This site on the META domain-containing protein from Rhodovastum atsumiense posed a mixed chemical problem. Built mostly from loops, it combined charged side chains, exposed backbone around glycines and a few hydrophobic patches, all of which a nanobody had to accommodate at once.

Target sequence: MGDKLSQDEFSLLRDGLENHRWLLVSYGGHPVLDGTRITAAFRDGRVSGTAGCNSYSASYERSARELDIGPAISTRIYCTGPEGVMTQERDYLGLLESAARYRVGGDRLTIADATGYSILEYRQSIDL

Starting nanobody: EVQLVESGGGLVQAGGSLRLSCVASGIGASLLYAAWYRQPPGNERDWVATIQRVSTNYADSVKGRFTVSRDNAKNTLYLQMNSLEPEDTATYYCWDMDNGIWGQGTLVTVSS

Predicted starting complex, target first:
């Protein structure tokens, strides 16, 4: 391997929107609630993950920097906690559906709406 | 396919203790990010505890009495329940927060 391809360069060659698990860091400027976890994985035209209490999936289409996500479907469990988890889930899925553009840089995924505002920020999960 | 199997439930007197287990199996099975919920008869699923890679969180009603822990080598999540009260009676479920999978539940009955 030598030093011709650094670890960062090798990671960039394998990085991209698809085939990674993304861990949500913020949605609409809000931090993710303690005790909850929201994820997204893009594969084979479908984005899927967990939205706090339920699992979800939606279709997606993408090109260069454009991203179009269809309506999400989810399981229908009601969780009484952590406080706010159901509101967070609803708000996250709504923001996800409003996606219009995306950018991947290093271990970060940023999704923006049609006006260009960043609405979702994720970090790449490196858990095996 | 990931499966979660809870065990360790049973009948216990108030003031007693129980330890619940949740074993994850299947390709991609992991309990690095997992939670315990409970469902009293005829009610919704109440959050009990969450364990993540670097943090644990508890519902106020169980703080100081319940402890969540994990054995990564065995893909097993534990809930140690001490000082049990009749209000703790419920079916306890394990939730895999990455894979979105619930277990089948294990019944805990606390007699007064």
């Amino acid at each position: 391997m030598g030093d011709k391809l650094s670890q960062d360069e090798f990671s960039l060659l394998r990085d991209g929107l698809e085939n990674h698990r993304w861990l949500l860091v913020s949605y609409g400027g809000h931090p993710v609630l303690d005790g909850t976890r929201i994820t997204a994985a893009f594969r084979d035209g479908r984005v899927s993950g967990t939205a706090g209490c339920n699992s979800y999936s939606a279709s997606y289409e993408r090109s260069a920097r454009e991203l179009d996500i269809g309506p999400a479907i989810s399981t229908r469990i009601y969780c009484t906690g952590p406080e706010g988890v159901m509101t967070q889930e609803r708000d996250y899925l709504g923001l996800l559906e409003s996606a219009a553009r995306y950018r991947v840089g290093g271990d970060r995924l940023t999704i923006a709406d049609a006006t260009g505002y960043s609405i979702l920020e994720y970090r790449q999960s490196i858990d095996l | 396919e990931v499966q979660l199997v809870e065990s360790g439930g049973g009948l216990v007197q108030a003031g007693g203790s129980l330890r619940l287990s949740c074993v994850a199996s299947g390709i991609g099975a992991s309990l690095l990010y997992a939670a315990w919920y409970r469902q009293p008869p005829g009610n919704e699923r109440d959050w009990v505890a969450t364990i993540q890679r670097v943090s644990t969180n508890y519902a106020d009603s169980v703080k100081g009495r319940f402890t969540v822990s994990r054995d990564n080598a065995k893909n097993t999540l534990y809930l140690q329940m001490n000082s049990l009260e009749p209000e703790d009676t419920a079916t306890y479920y394990c939730w895999d927060m990455d894979n979105g999978i619930w277990g089948q539940g294990t019944l805990v009955t606390v007699s007064s």

All structures and binding effects described here were computed, and none is an experimental result. Residues are numbered sequentially along each chain, not by an antibody scheme.

In the starting model, the nanobody's framework lay against the target loop from Ile77 to Pro82. Its three binding loops, CDR1 to CDR3, reached target residues including Arg21, Gly35, Arg37, Cys53 and Asp127. Each design added one mutation to the best design so far and was compared with it.

## Design 1: Y33F

Tyr33 in CDR1 rested against the target's Arg37 and Asp127, hydrogen bonding to the latter. Y33F removed only its hydroxyl, and the predicted effect was strongly negative. No reliable pose emerged, suggesting that the ring alone was not enough.

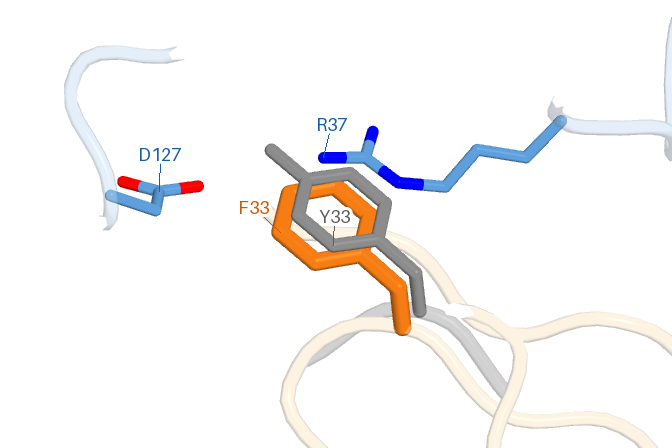
Y33F, with the old side chain in gray, the new one in orange and the target's Arg37 and Asp127 in blue. These views use one predicted model apiece and draw its polar contacts as dashes; some don't hold up in repeat predictions, and the text doesn't count them.

## Design 2: T50G

T50G removed the side chain of the binder's Thr50 in CDR2, which touched target Gly35 and hydrogen bonded to its backbone. This had a large negative predicted effect. The nanobody could no longer be placed with confidence, perhaps because it had lost an anchor on that loop.

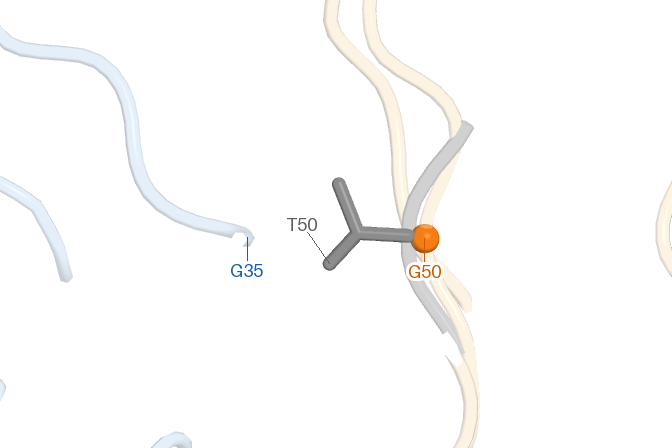
T50G laid onto the earlier pose, beside target Gly35.

## Design 3: Y33K

Y33K replaced the tyrosine beside the target's Arg37 and Asp127 with a flexible, positively charged lysine. The prediction was strongly negative, and the pose was uncertain. Lysine could in principle pair with Asp127, but it lacks tyrosine's ring and hydroxyl and may have been repelled by Arg37.

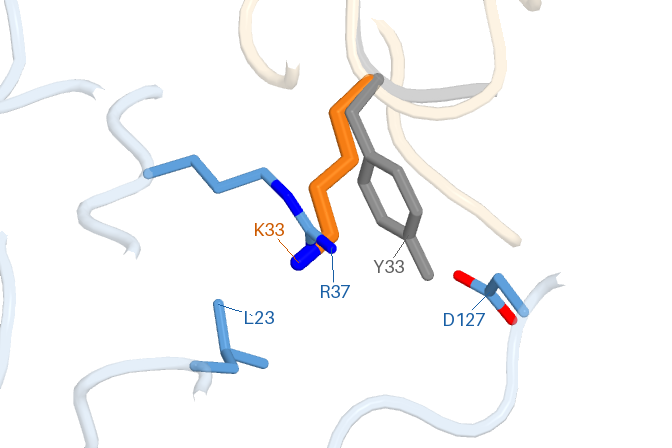
Y33K laid onto the earlier pose, with target Leu23, Arg37 and Asp127.

## Design 4: W95Q

In CDR3, bulky Trp95 leaned on target Cys53. W95Q substituted a smaller, polar side chain, with a positive predicted effect, and was carried forward.

Gln95 hydrogen bonded to the backbone of target Gly52 and Cys53, so an amide probably suited this exposed backbone better than a large ring. Nearby, binder Trp102 settled against Cys53, and binder Asp98 traded packing on target Arg37 for a backbone hydrogen bond to Thr39. Binder Met97 lost its backbone bond to target Thr50.

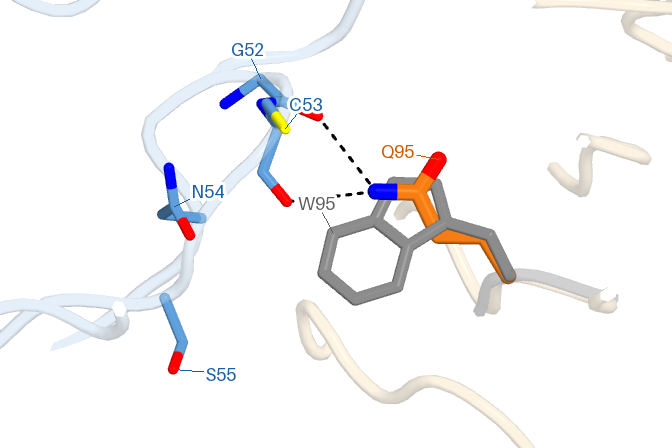
W95Q beside target Gly52, Cys53, Asn54 and Ser55.

## Design 5: Y33T

With Gln95 in place, Tyr33's only steady target partner was Arg37. Y33T introduced a short, hydroxyl-bearing side chain, and the predicted effect was negative. Thr33 touched Arg37 and even hydrogen bonded to it, but the framework lost contacts with target Thr80 and Cys53, which may have outweighed the new bond.

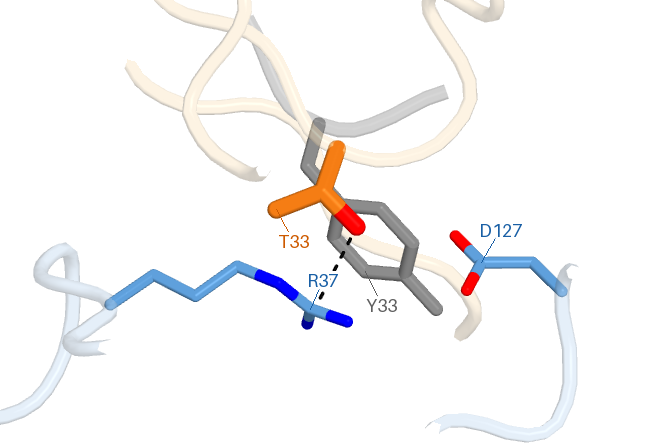
Y33T near target Arg37 and Asp127.

## Design 6: Y33L

Y33L put a purely hydrophobic leucine where tyrosine met target Arg37. The predicted effect was sharply negative, with no dependable pose. Threonine's smaller penalty hinted that a hydroxyl was useful here, although tyrosine's bond to target Asp127 had not persisted in the best design so far.

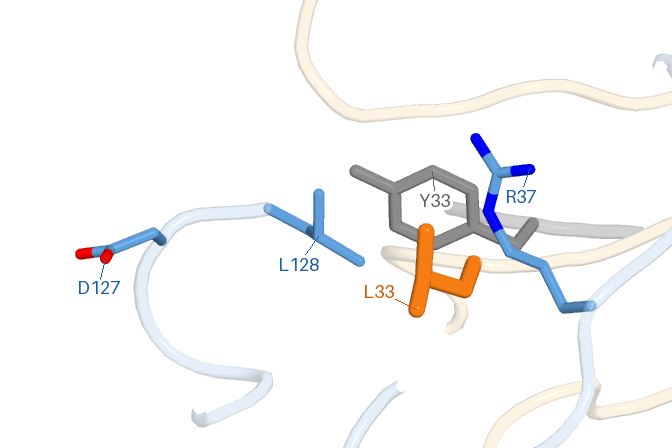
Y33L with target Arg37, Asp127 and Leu128.

## Design 7: N99R

Asn99 in CDR3 hydrogen bonded to target Arg21, and N99R gave this position a positive charge. The predicted effect was about neutral, so asparagine stayed. The two arginines sat close together, and binder Asp98 lost its salt bridge to Arg21. Renewed contact between binder Tyr33 and target Asp127 may have compensated.

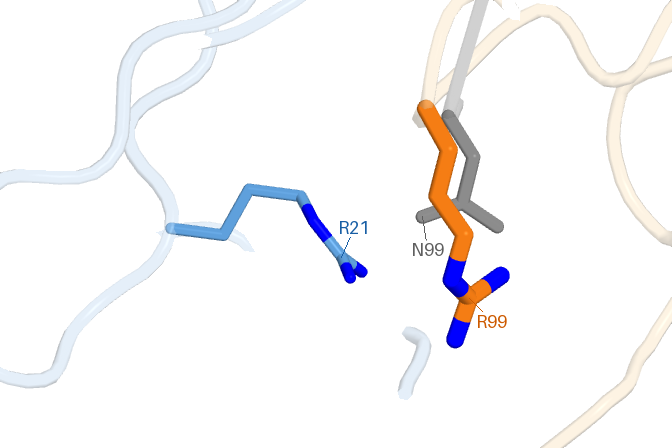
N99R next to target Arg21.

## Design 8: D98V

Asp98 in CDR3 formed salt bridges with the target's Arg21 and Arg37 and a backbone hydrogen bond to Thr39, while lying near the like-charged Asp127. D98V made it hydrophobic, with a strongly negative predicted effect. Valine merely rested against Arg21, suggesting that the lost bonds mattered more than any relief from repulsion.

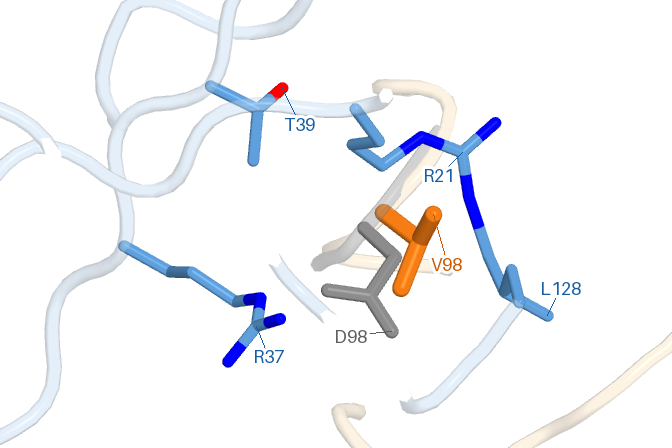
D98V among target Arg21, Arg37, Thr39 and Leu128.

## Design 9: N57I

Asn57 in CDR2 had no lasting contact with the target. N57I swapped it for isoleucine, and the predicted effect was positive, so it joined W95Q in the best design so far. Ile57 lay against target Asp34, probably adding a little buried surface where asparagine had offered none.

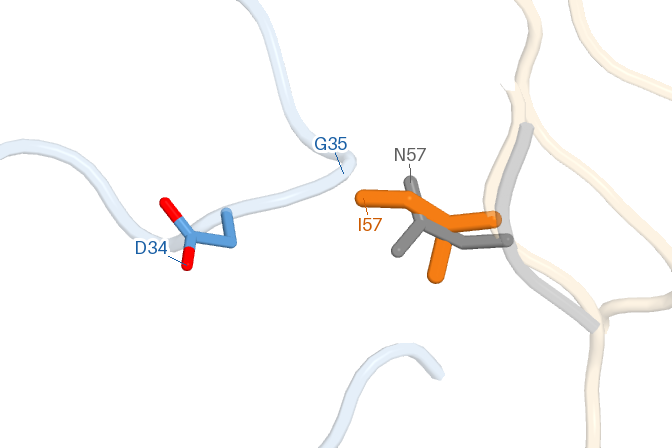
N57I beside target Asp34 and Gly35.

## Design 10: D98S

D98S replaced the aspartate bridging target Arg21 and Arg37 with a small, uncharged serine. The prediction came out strongly negative. Ser98 made only a backbone hydrogen bond to Arg21, and contacts with target Cys53 thinned. Although binder Tyr33 and Arg53 re-engaged target Asp127, polarity apparently could not stand in for charge.

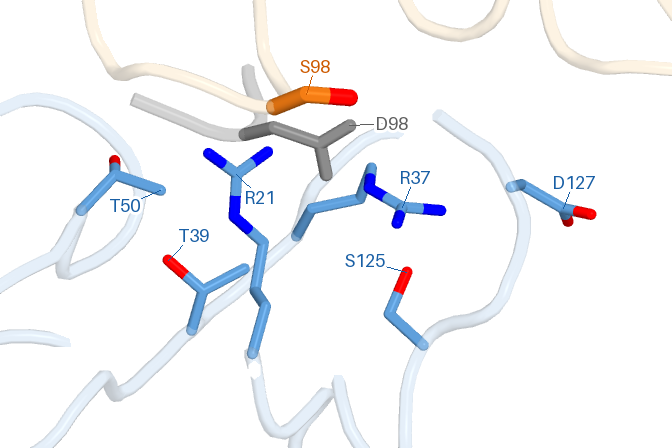
D98S with target residues including Arg21, Arg37, Thr39 and Asp127.

## Design 11: G100L

Gly100 in CDR3 only grazed the target's Thr50 and Ser55. G100L added a branched side chain, and the predicted effect was large and negative. No convincing pose remained. Glycine may have been needed for a tight space or for a backbone shape that other residues adopt poorly.

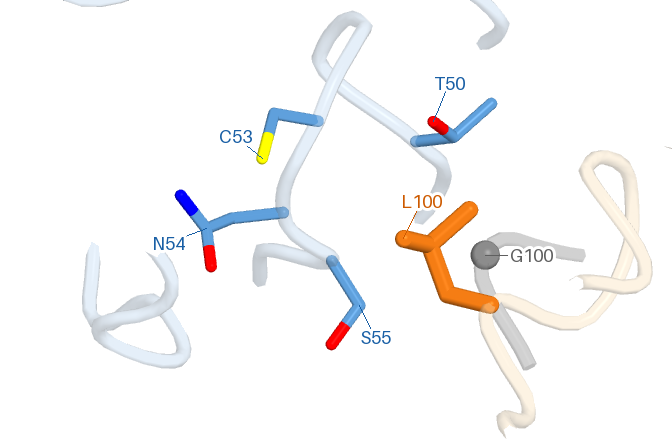
G100L near target Thr50, Cys53, Asn54 and Ser55.

## Design 12: I57Y

I57Y exchanged the isoleucine on target Asp34 for a larger aromatic residue. Its predicted effect was negative. Tyr57 reached both Asp34 and Gly35, and bonds to target Asp127 returned, but binder Trp102 lost its hydrogen bond to the target's Cys53 backbone. The ring may have nudged the nanobody out of a better position.

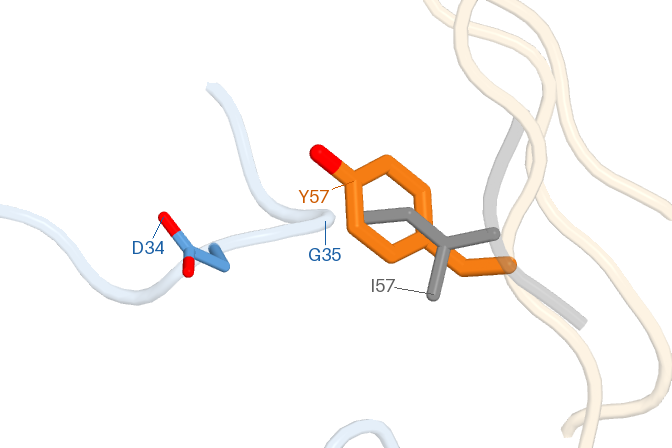
I57Y alongside target Asp34 and Gly35.

## Design 13: T50H

The binder's Thr50 still touched target Gly35 and bonded to its backbone. Enlarging it through T50H had a negative predicted effect. Histidine kept both interactions and also reached target Thr36 and Pro82, so the contacts did not explain the decline.

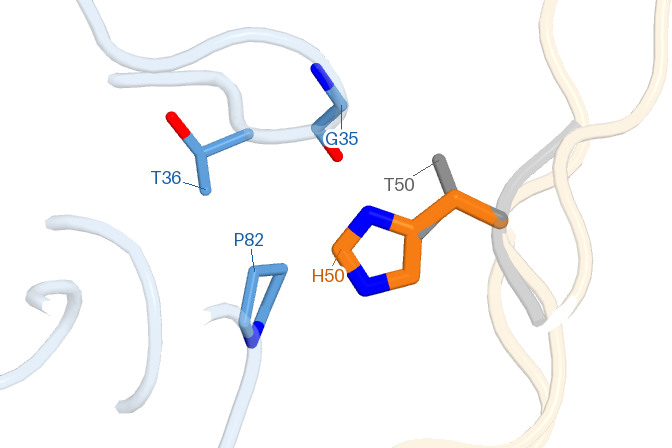
T50H with target Gly35, Thr36 and Pro82.

## Design 14: M97E

Met97 in CDR3 lay along the target's Thr36 and Arg37. M97E placed an acid there, and the predicted effect was strongly negative. Glu97 touched Arg37 without forming a salt bridge and let go of Thr36, while contacts with target Cys53 were lost elsewhere. Partly burying an unpaired charge was a likely cost.

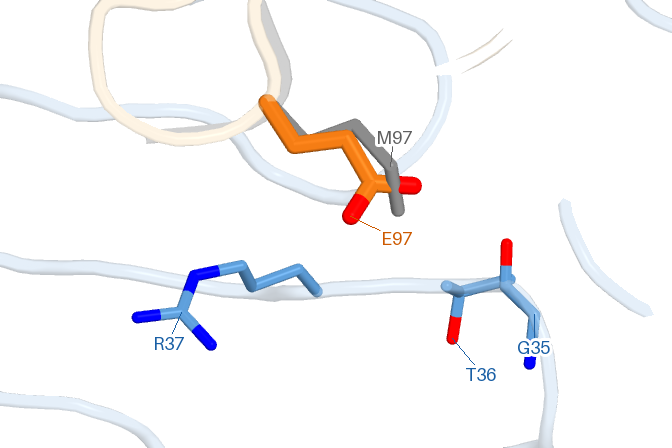
M97E beside target Gly35, Thr36 and Arg37.

## Design 15: N99D

N99D turned the amide that hydrogen bonded to target Arg21 into a carboxylate of similar size. The predicted effect was positive, and the mutation was kept alongside W95Q and N57I.

Asp99 formed a salt bridge with Arg21, plausibly because the charge arrived at a position already within reach of its partner. Binder Ile57 also gained contact with target Gly35, and binder Met97 added a backbone hydrogen bond to Arg37.

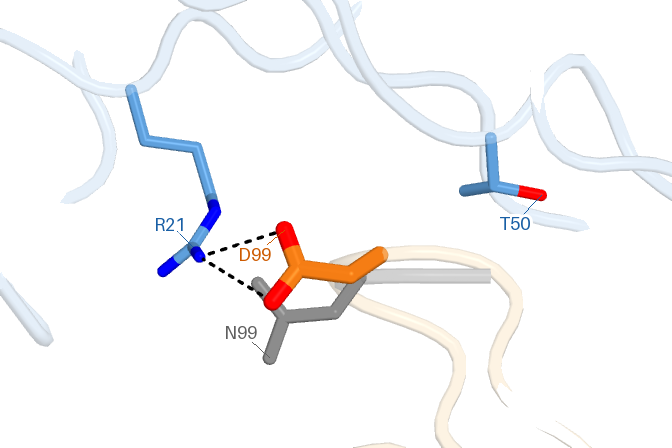
N99D near target Arg21 and Thr50.

## Design 16: D98W

D98W put a tryptophan in place of the aspartate paired with target Arg21 and Arg37. A large negative effect was predicted. Trp98 spread across target Arg21, Thr39, Ser125 and Asp127 and kept the backbone bond to Thr39. As with valine and serine, both salt bridges vanished, pointing to charge as the missing ingredient.

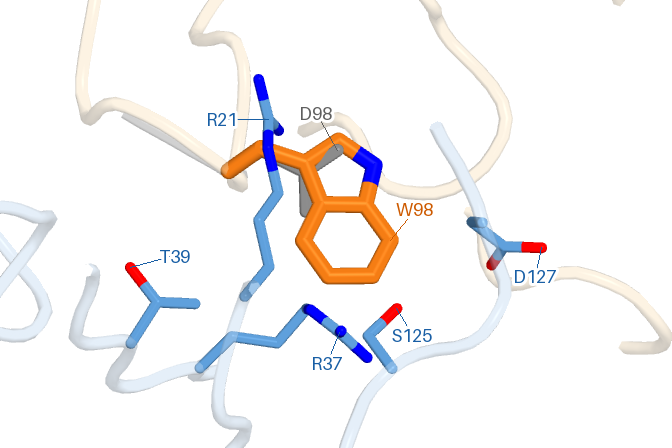
D98W among target Arg21, Arg37, Thr39, Ser125 and Asp127.

## Design 17: G100E

G100E introduced an acid where glycine lightly brushed target Thr50 and Ser55. The predicted effect was strongly negative, leaving no trustworthy pose. Since leucine had fared similarly, the trouble probably lay in adding bulk or restricting the backbone, whatever the charge.

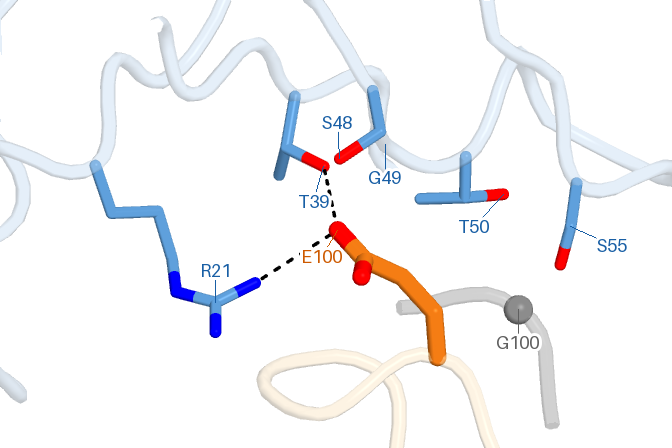
G100E with target residues including Arg21, Thr39, Thr50 and Ser55.

## Design 18: M97K

Binder Met97 now touched target Thr36 and Arg37, with a backbone bond to the latter. For M97K, the predicted effect was negative. Lysine stayed against Arg37 and bonded to the target's Gly52 backbone, but lost the other two interactions. With both charges disfavored, this spot seemed to prefer a neutral, hydrophobic chain.

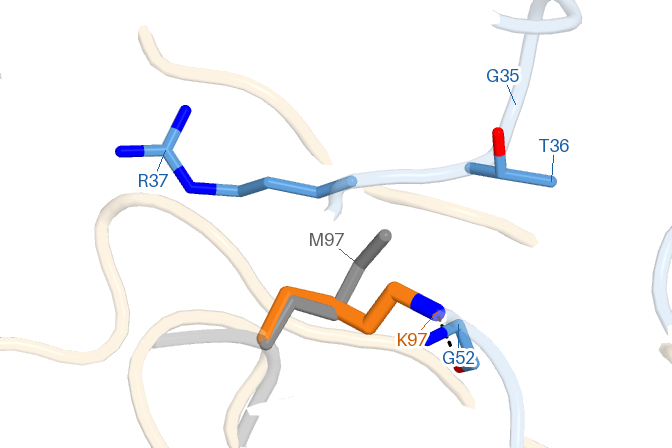
M97K near target Gly35, Thr36, Arg37 and Gly52.

## Design 19: Y33E

Y33E replaced the tyrosine resting on target Arg37 with glutamate. The prediction was strongly negative. Glu33 did form a salt bridge with Arg37, while binder Ile57 lost touch with target Gly35. The ion pair apparently could not replace tyrosine's shape and hydroxyl, though the contacts left the size of the drop unexplained.

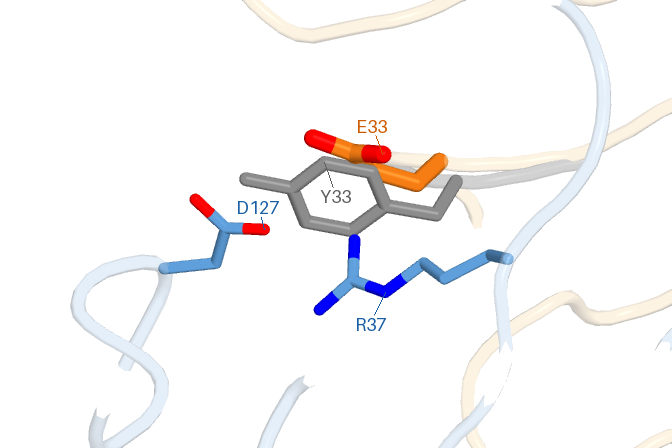
Y33E beside target Arg37 and Asp127.

## What this target wanted

The best design overall was N57I/W95Q/N99D. Relative to the start, the combined predicted effect was strongly positive, and the interface was modelled with confidence.

Final sequence: EVQLVESGGGLVQAGGSLRLSCVASGIGASLLYAAWYRQPPGNERDWVATIQRVSTIYADSVKGRFTVSRDNAKNTLYLQMNSLEPEDTATYYCQDMDDGIWGQGTLVTVSS

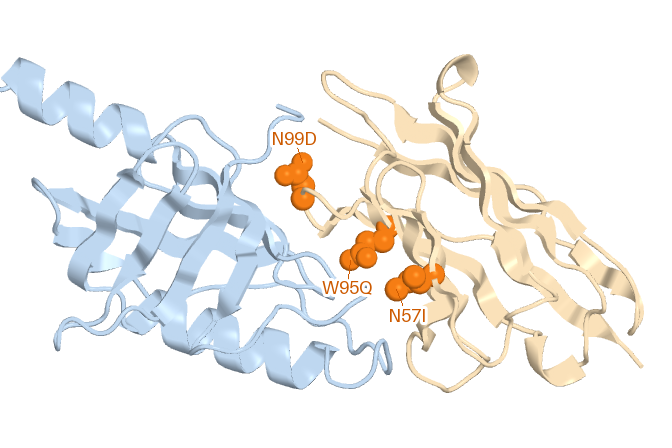
The final complex, with the target in pale blue, the binder in pale orange and the side chains changed by N57I/W95Q/N99D as orange spheres.

The predictions favored precisely placed acids in CDR3: Asp98 paired with target Arg21 and Arg37, and Asp99 with Arg21. Exposed target backbone was best met by the binder's neutral, polar Gln95 and Thr50. For packing, the models preferred hydrophobic Ile57 and Met97, along with Tyr33, ring and hydroxyl intact. Framework residues Tyr37, Glu44 to Trp47 and Trp102 held the target's Ile77 to Pro82 loop, though they were never varied.

The predictions argued against removing the binder's charge at position 98, adding one at 97 or 33, placing rings at 50 or 57, or giving Gly100 a bulky side chain. Extra contacts alone were a poor guide, and the favored mutations improved the local chemical match while leaving most of the surrounding interface in place.